User: What stands out about the site this antibody Fv is meant to bind?

Model: An isoleucine that projects from a helix, offering a greasy patch on a largely charged surface. The target is a transcription elongation factor GreA/GreB C-terminal domain-containing protein from Sphingomonadales. Every structure and effect described here comes from computer prediction, not measurement.

User: Here is the target: MIADAPASLRPAIILADKEADTLLELAIALSDRCPDLCRMLADEVDRAKIVAKSDLPSNVTTIGSIVRFHDEGSGAVRTVEIVYPSQADIALDRVSVMSPIGAGLIGLSEGQSISWPDLQGRYRRLSIQRVTNPSKSDER

And the starting Fv: VH: DVQLQESGPSLVKPSQTLSLTCSVTGDGTRSPLMSWIRKFPGNRLEYMGYVLVRDKTNYNPSLKSRISITRDTSKNQYYLDLNSVTTEDTATYYCANLLEGYWGQGTLVTVSA VL: DIVLTQSPATLSVTPGNSVSLSCRASQSVGDSLHWYQQKSHESPRLLIKAANMRVSGIPSRFSGSGSGTDFTLSINSVETEDFGMYFCQQRKQNPWTFGGGTKLEIK

A model of the two together, with the target as the first chain:
């Protein structure tokens, strides 16, 4: 594939139906503290492709995914686990889905990228290199 | 700035449906949630409900049998329908993004025979 | 429904003096308590969100405190532009509810 999407393109994300609902509830509950992020995440959910959980592709970032990605802003490649806010832990590289990184990656497939703002509102590109999903028996 | 504007009839007869439109304009981003609130004579505010992205709704239980809140994303408009109104539904009606604190100017609706 | 009781119903103050407005919830709302100002013929304006977070553009003389069931809006050195109605709102539980309001008027 010769061309990557232009930096301004936002590919539709893919979400399981129950996770889409949970993300919206979190966006409402946390909007007082991070209003811009919550608004942007809700907009991503609004335009998402919603599938049944059983139809969610194995290469899509979801809660519990371990994601290796390139952050164009810092130039770094990082590997993080995407978790709910209560489970976040910087020391274990567990990143809240309600953080700039987590919200920017959720629902994206391996090989996709998105233009997404950092904590200061500065846009940069996040590019997914690998998504690893844990076994189904670890669904919490 | 984001601007919210309510529109619709100022007079509705008892037993009819009150229908209002909220139009969103300005250089803001889309709201994930739009609420309807009404202010009765005597300065009492009542939350009526909201509509969320993907058309998820949340209604005040006291109104649930009579209320419908919908949206049209292509027009950036939100709608309130309140069925079977009585004179007790006379109020100033506001649309509001309560999460970001933006309110429309309000529109007075009188329910009278 | 969570009932929010605001007191006093009316508060007369000379500009330059400080005041406190009370909002009491019938059950805990955590910190999900918000304060609005509404002047005559205007729409409500959000002042304080999440009990104590002043909204951008709101003067520093406004502050909020409290958690759970007892909340206070404080206005240090009231200015003439501050007169009007003040409402609290909880967004902890459906239905979201407002208090009955406190009218701040010139003495």
């Amino acid at each position: 594939m010769i061309a990557d999407a232009p930096a301004s393109l936002r590919p539709a994300i893919i979400l399981a139906d129950k996770e889409a609902d949970t993300l919206l509830e979190l966006a409402i509950a946390l909007s007082d503290r991070c209003p811009d992020l919550c608004r942007m995440l809700a907009d991503e959910v609004d335009r998402a492709k919603i599938v049944a959980k059983s139809d969610l592709p194995s290469n899509v970032t979801t809660i519990g995914s371990i994601v290796r990605f390139h952050d164009e802003g810092s130039g770094a490649v990082r590997t993080v686990e995407i978790v709910y806010p209560s489970q976040a832990d910087i020391a274990l590289d567990r990143v809240s889905v309600m953080s700039p990184i987590g919200a920017g990656l959720i629902g994206l497939s391996e090989g996709q990228s998105i233009s997404w703002p950092d904590l200061q509102g500065r846009y940069r590109r996040l590019s997914i290199q690998r998504v690893t999903n844990p076994s189904k028996s670890d669904e919490r | 700035d984001v601007q919210l504007q309510e529109s619709g009839p100022s007079l509705v007869k008892p037993s009819q449906t009150l229908s209002l439109t909220c139009s969103v304009t300005g250089d803001g981003t889309r709201s994930p949630l739009m609420s309807w609130i009404r202010k009765f004579p005597g300065n009492r505010l009542e939350y009526m409900g909201y509509v969320l992205v993907r058309d998820k709704t949340n209604y005040n239980p006291s109104l649930k049998s009579r209320i419908s809140i919908t949206r049209d994303t292509s027009k950036n408009q939100y709608y309130l329908d309140l069925n079977s109104v009585t004179t007790e539904d006379t109020a100033t009606y506001y649309c509001a993004n309560l999460l970001e604190g933006y309110w429309g100017q309000g529109t007075l609706v009188t329910v009278s025979a | 429904d969570i009932v929010l009781t605001q007191s006093p119903a009316t508060l007369s103050v000379t500009p330059g003096n400080s005041v406190s407005l009370s909002c009491r919830a019938s059950q805990s709302v955590g910190d999900s308590l918000h304060w609005y100002q509404q002047k005559s013929h205007e729409s409500p304006r959000l002042l304080i969100k999440a009990a104590n977070m002043r909204v951008s553009g709101i003067p520093s003389r406004f502050s909020g405190s409290g958690s759970g069931t007892d909340f206070t809006l404080s206005i240090n050195s009231v200015e003439t532009e501050d007169f009007g109605m003040y409402f609290c709102q909880q967004r902890k539980q459906n239905p979201w509810t407002f208090g009955g309001g406190t009218k701040l008027e010139i003495k």

How do they meet?

Model: Numbering runs sequentially along each chain, with H: for heavy, L: for light and no prefix for the target. That isoleucine, Ile28, lies against H:Leu33, H:Leu52, H:Leu99 and L:Trp96. Salt bridges to Asp21, Asp32, Arg33, Arg39, Asp43 and Asp46 surround it. Each round is compared with the parent sequence, the best design so far.

User: What happens with H:p.Glu100Arg and L:p.Arg91Phe?

Model: The calculation strongly disfavors the pair. In the parent, H:Glu100 in CDR-H3 pairs with Arg39, and L:Arg91 in CDR-L3 with Asp32. The variant cannot be placed reliably, so its contacts are unknown. Removing both charge pairs and putting a positive charge near Arg39 is a plausible cause.

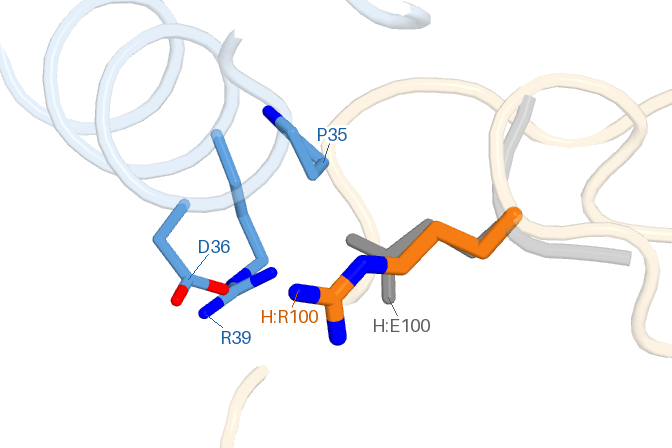
H:p.Glu100Arg overlaid on the parent's pose near Pro35, Asp36 and Arg39, with the old side chain gray, the new one orange and target residues blue. In every panel, a dashed line is a polar contact in that particular model; the description keeps to bonds found in a majority of the models.

User: And L:p.Asp31Thr, in CDR-L1?

Model: Computed binding holds about level, and the parent stays. Neutral threonine gives up the salt bridge to Arg33 and makes no lasting contact, while L:His34 settles against Asp32. That salt bridge seems dispensable.

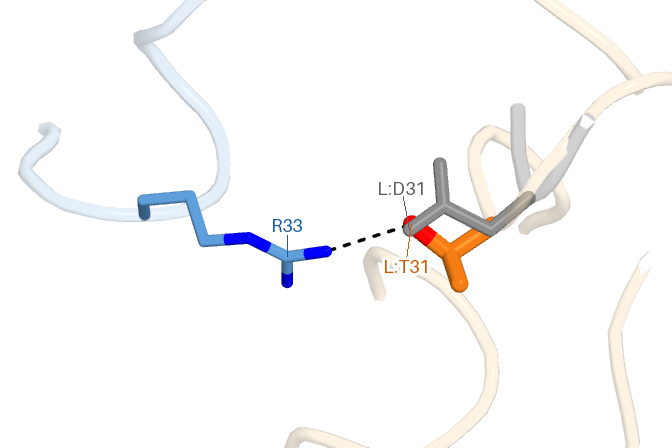
L:p.Asp31Thr with the target's Arg33.

User: What about H:p.Arg30Tyr with L:p.Asp31Lys?

Model: Together they are predicted to diminish binding. In CDR-H1, tyrosine trades a salt bridge with Asp43 for packing on Asp43 and Asp46 and a hydrogen bond to the latter. The lysine loses the pairing with Arg33, whose charge it now shares, and H:Leu99 comes off Ile28. Either mutation could be responsible.

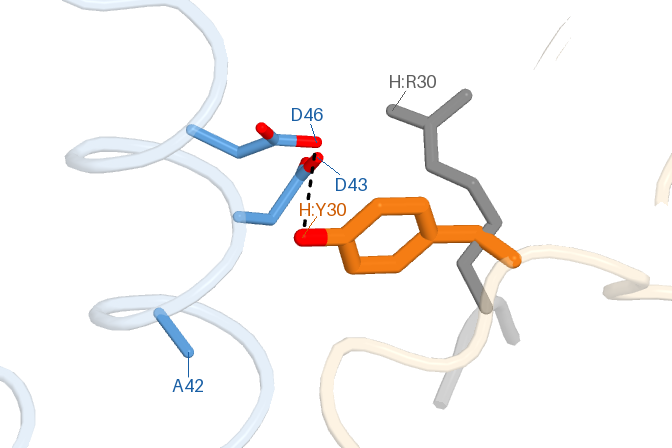
H:p.Arg30Tyr with Ala42, Asp43 and Asp46 of the target.

User: How do H:p.Leu33Ser and H:p.Glu100Arg fare?

Model: Computed binding goes down, and the model finds no dependable arrangement for the complex. Small, polar serine in CDR-H1 probably covers Ile28 less well than leucine, and arginine again replaces the acidic partner of Arg39. Their effects cannot be separated.

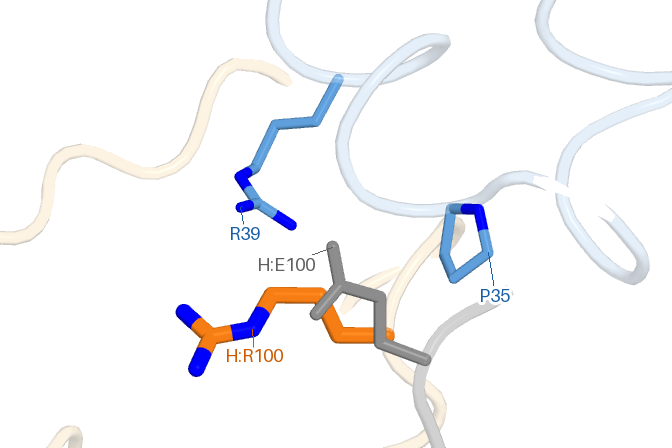
H:p.Glu100Arg overlaid on the parent's pose near Pro35 and Arg39.

User: Suppose the pair is H:p.Leu33Met and L:p.Arg91Asp.

Model: Predicted binding falls sharply, and the binding geometry is uncertain. Methionine is hydrophobic but more flexible than the leucine resting on Ile28. Aspartate puts a negative charge where arginine paired with Asp32, so repulsion is a reasonable suspicion.

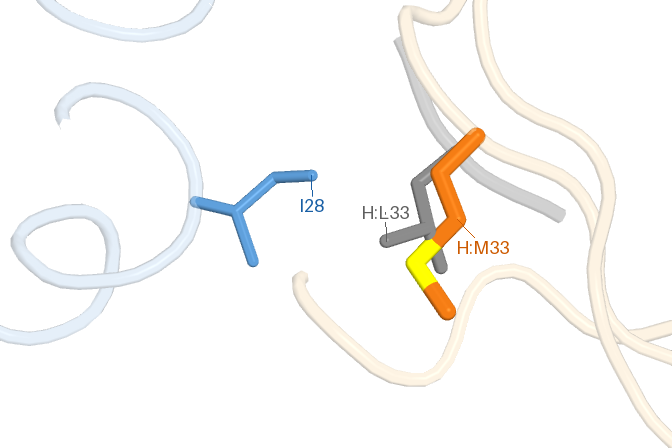
H:p.Leu33Met with the target's Ile28.

User: What do L:p.Arg91Lys and L:p.Lys92Gly do?

Model: They are favored by the calculation and enter the parent sequence. Lysine keeps the salt bridge to Asp32, while L:92 has no sustained target contact before or after. Glycine might let CDR-L3 relax, but the contacts do not explain the gain or say which mutation supplies it.

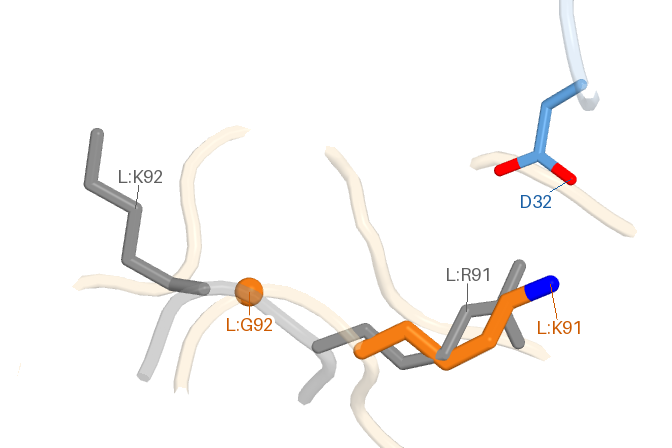
L:p.Arg91Lys and L:p.Lys92Gly with the target's Asp32.

User: And H:p.Met34Trp with L:p.Val55Met?

Model: Computed binding goes up, so both are carried forward. Neither position, in CDR-H1 and CDR-L2 respectively, steadily touches the target with either side chain. Elsewhere, H:Arg54 gains packing on Val45 and loses a salt bridge to Asp21. Any benefit is presumably indirect, perhaps through how the loops are supported.

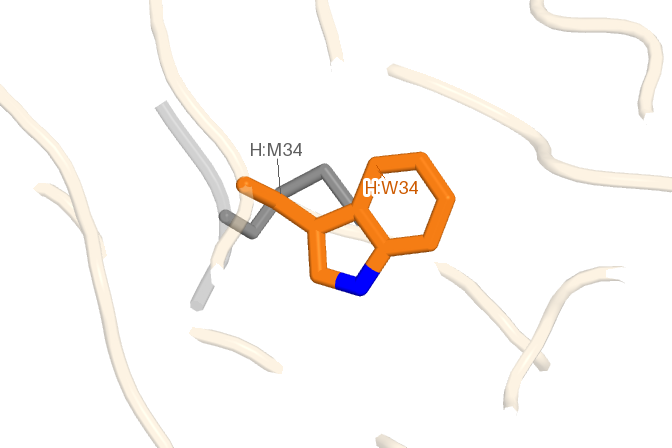
H:p.Met34Trp, with no target residue near enough to draw.

User: What does L:p.Asp31Thr do in this background?

Model: It leaves predicted binding essentially unchanged and is not kept. This time threonine hydrogen-bonds to Arg33 in place of the salt bridge. The position evidently tolerates a small neutral residue in both backgrounds.

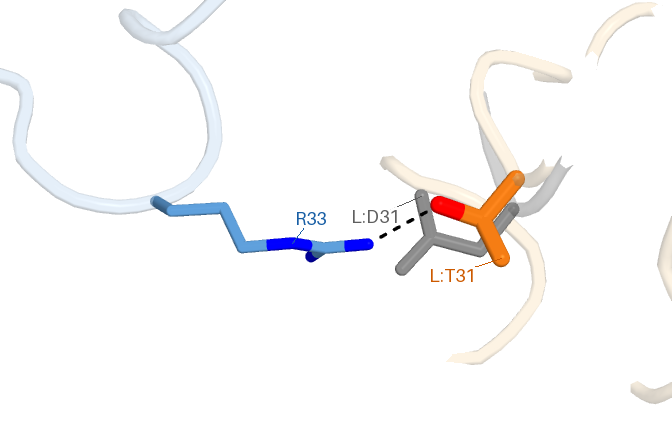
L:p.Asp31Thr with the target's Arg33.

User: How about H:p.Arg30Tyr with H:p.Leu33Ile?

Model: The calculation disfavors this combination. In the current parent, H:Arg30 sits near the like-charged Arg39; tyrosine packs against that residue instead. Isoleucine touches Ile28 just as leucine does. Both swaps look reasonable, and the contacts leave the decline unexplained.

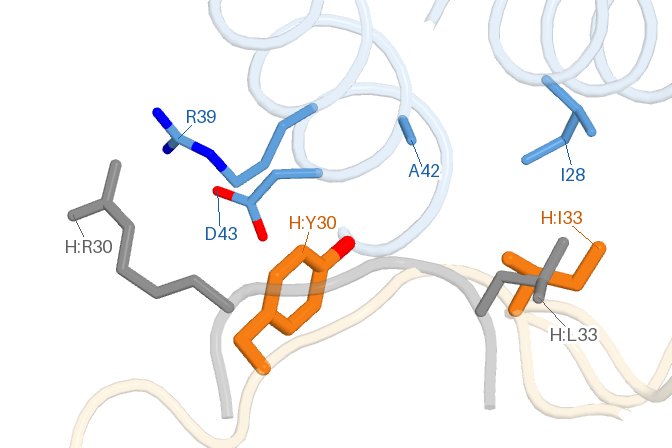
H:p.Arg30Tyr and H:p.Leu33Ile with Ile28, Arg39, Ala42 and Asp43.

User: What comes of H:p.Pro32Phe?

Model: It is predicted to boost binding and joins the parent sequence. Proline in CDR-H1 touches Arg39 and Ala42; phenylalanine keeps both and also reaches Ala27 and Cys38. H:Val53 gains contact with Ala42 too. The ring appears to fill a nonpolar recess between helices, and as a lone mutation it can take the credit.

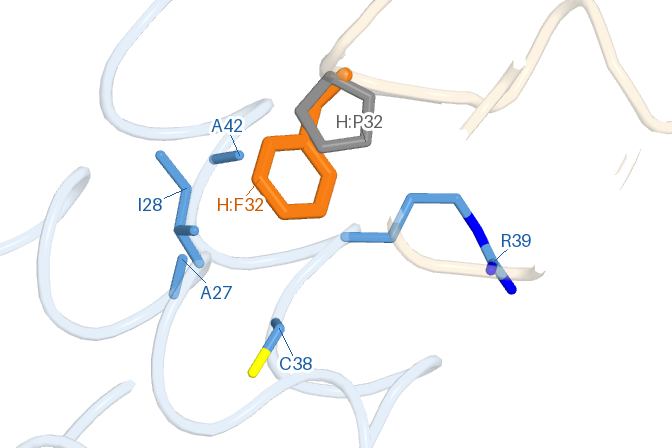
H:p.Pro32Phe with Ala27, Ile28, Cys38, Arg39 and Ala42.

User: And L:p.His34Tyr?

Model: The calculation is indifferent, so histidine stays. It only grazes Asp32 from CDR-L1, whereas tyrosine packs against it and forms a hydrogen bond. However, L:Lys91 loses its salt bridge to the same aspartate, suggesting that one partner simply displaces another.

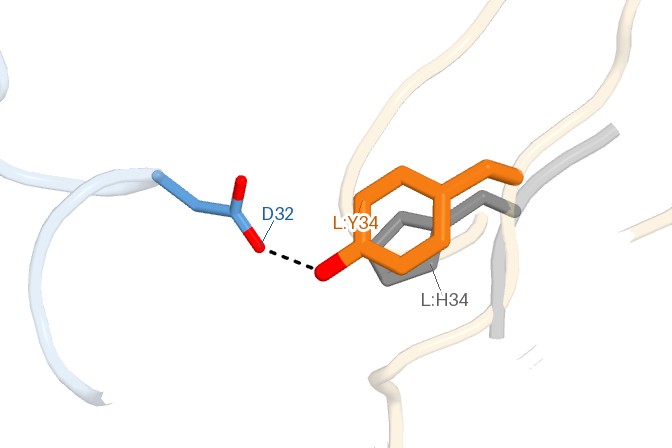
L:p.His34Tyr with the target's Asp32.

User: What about H:p.Ser31Thr and L:p.Lys49Arg?

Model: These conservative swaps are predicted to diminish binding. Threonine in CDR-H1 loses serine's faint contact with Arg39. At the framework position L:49, arginine keeps the hydrogen bond to the backbone of Asp32 but loses lysine's packing there. Contacts from H:Arg30, H:Val53 and L:Met53 also lapse, so the added bulk may disturb the wider fit.

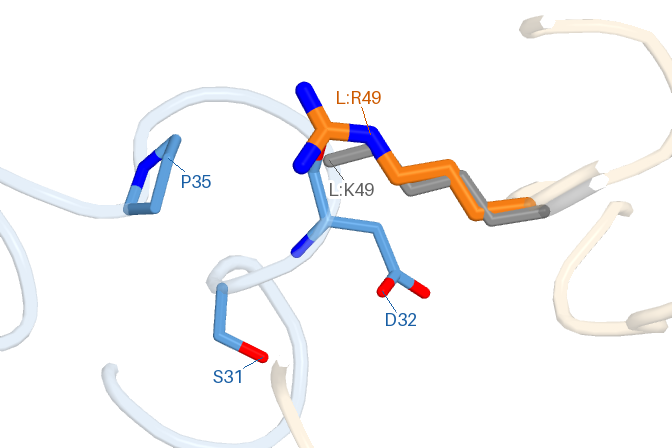
L:p.Lys49Arg with Ser31, Asp32 and Pro35 of the target.

User: How do H:p.Phe32Val and L:p.Trp96Phe turn out?

Model: Computed binding goes down steeply. Valine holds none of phenylalanine's contacts with Ala27, Cys38, Arg39 and Ala42, and the smaller ring at L:96 in CDR-L3 no longer rests on Ile28. Both remain hydrophobic, so reach seems to matter, though each mutation's share is unknown.

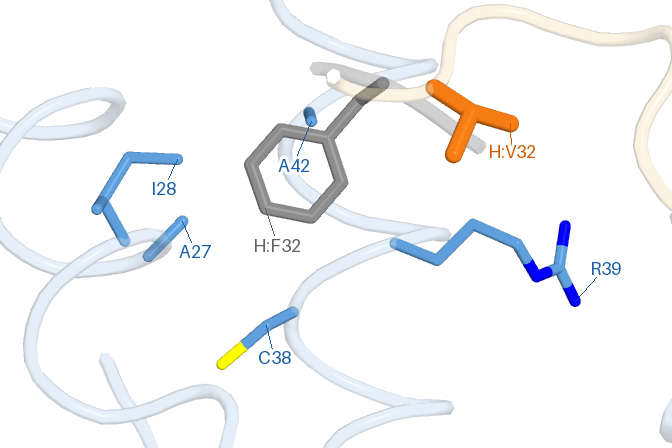
H:p.Phe32Val with Ala27, Ile28, Cys38, Arg39 and Ala42.

User: And H:p.Leu99Asn by itself?

Model: It is disfavored by the calculation. Leucine in CDR-H3 packs on Ile28 and Ser31. Asparagine stays against Ser31 and adds a hydrogen bond to it, but lets go of Ile28. The polar bond apparently cannot repay the lost hydrophobic cover.

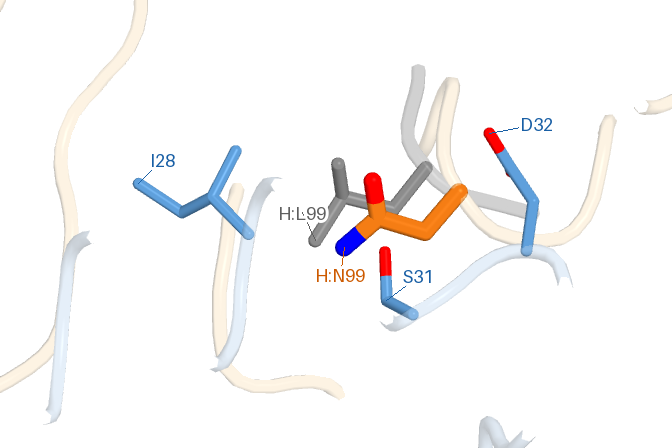
H:p.Leu99Asn with Ile28, Ser31 and Asp32 of the target.

User: What does H:p.Val53Tyr do in CDR-H2?

Model: Predicted binding barely moves, and valine is retained. Tyrosine keeps the contacts with Leu24, Ala42 and Asp46, and adds packing and a hydrogen bond at Asp43. Meanwhile H:Phe32 loses Cys38, and H:Arg54 shifts toward Ala20 and Leu24, giving up Val45 and its backbone hydrogen bond with Asp46. The gains and losses seem to cancel.

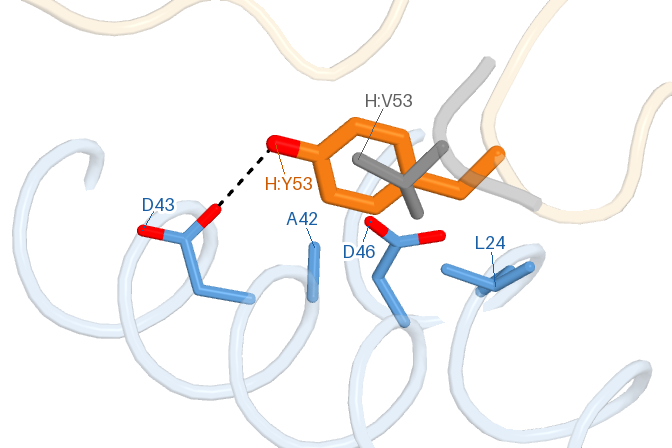
H:p.Val53Tyr with Leu24, Ala42, Asp43 and Asp46.

User: And H:p.Phe32Ala with H:p.Leu33Met?

Model: A large drop in binding is predicted. Alanine only brushes Ala42, leaving the ring's other contacts unmade, and methionine fails to hold leucine's contact with Ile28. Losing two neighboring hydrophobic anchors probably explains the size of the effect.

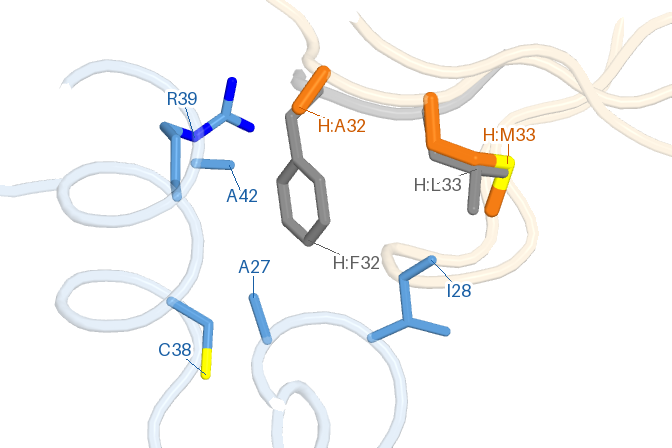
H:p.Phe32Ala and H:p.Leu33Met with Ala27, Ile28, Cys38, Arg39 and Ala42.

User: Which design comes out best overall?

Model: The one carrying H:p.Pro32Phe, H:p.Met34Trp, L:p.Val55Met, L:p.Arg91Lys and L:p.Lys92Gly. The calculation favors it over the start by a wide margin and models its interface with confidence, though real binding is unknown.

Its sequence is: VH: DVQLQESGPSLVKPSQTLSLTCSVTGDGTRSFLWSWIRKFPGNRLEYMGYVLVRDKTNYNPSLKSRISITRDTSKNQYYLDLNSVTTEDTATYYCANLLEGYWGQGTLVTVSA VL: DIVLTQSPATLSVTPGNSVSLSCRASQSVGDSLHWYQQKSHESPRLLIKAANMRMSGIPSRFSGSGSGTDFTLSINSVETEDFGMYFCQQKGQNPWTFGGGTKLEIK

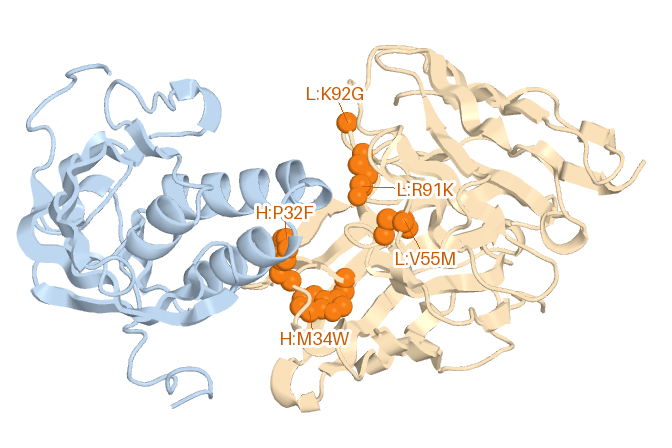
The whole final complex, with the target pale blue, the binder pale orange and side chains that differ from the start as orange spheres.

User: So what does this target want from a binder?

Model: The predictions favor a well-filled hydrophobic center. Phenylalanine at H:32 spans Ala27, Cys38, Arg39 and Ala42, while leucines at H:33, H:52 and H:99, with H:Tyr50 and L:Trp96, cover Ile28. Single mutations support H:Phe32 and H:Leu99 most directly.

Around that center, the favored design meets the target's acids with positive side chains: L:Lys91 and L:Lys49 at Asp32, H:Lys56 at Asp21 and H:Arg71 at Asp46, the last two untested by mutation. It also keeps glutamate at H:100. There is latitude for threonine at L:31 and tyrosine at L:34 or H:53, with no predicted gain.

The predictions argue against a polar residue at H:99. On the weaker evidence of paired mutations, they also discourage shrinking H:32 or L:96, replacing H:Leu33, and introducing tyrosine at H:30, arginine at H:100 or L:49, or phenylalanine or aspartate at L:91. Above all, they disfavor giving up packing on Ile28, even in exchange for a hydrogen bond.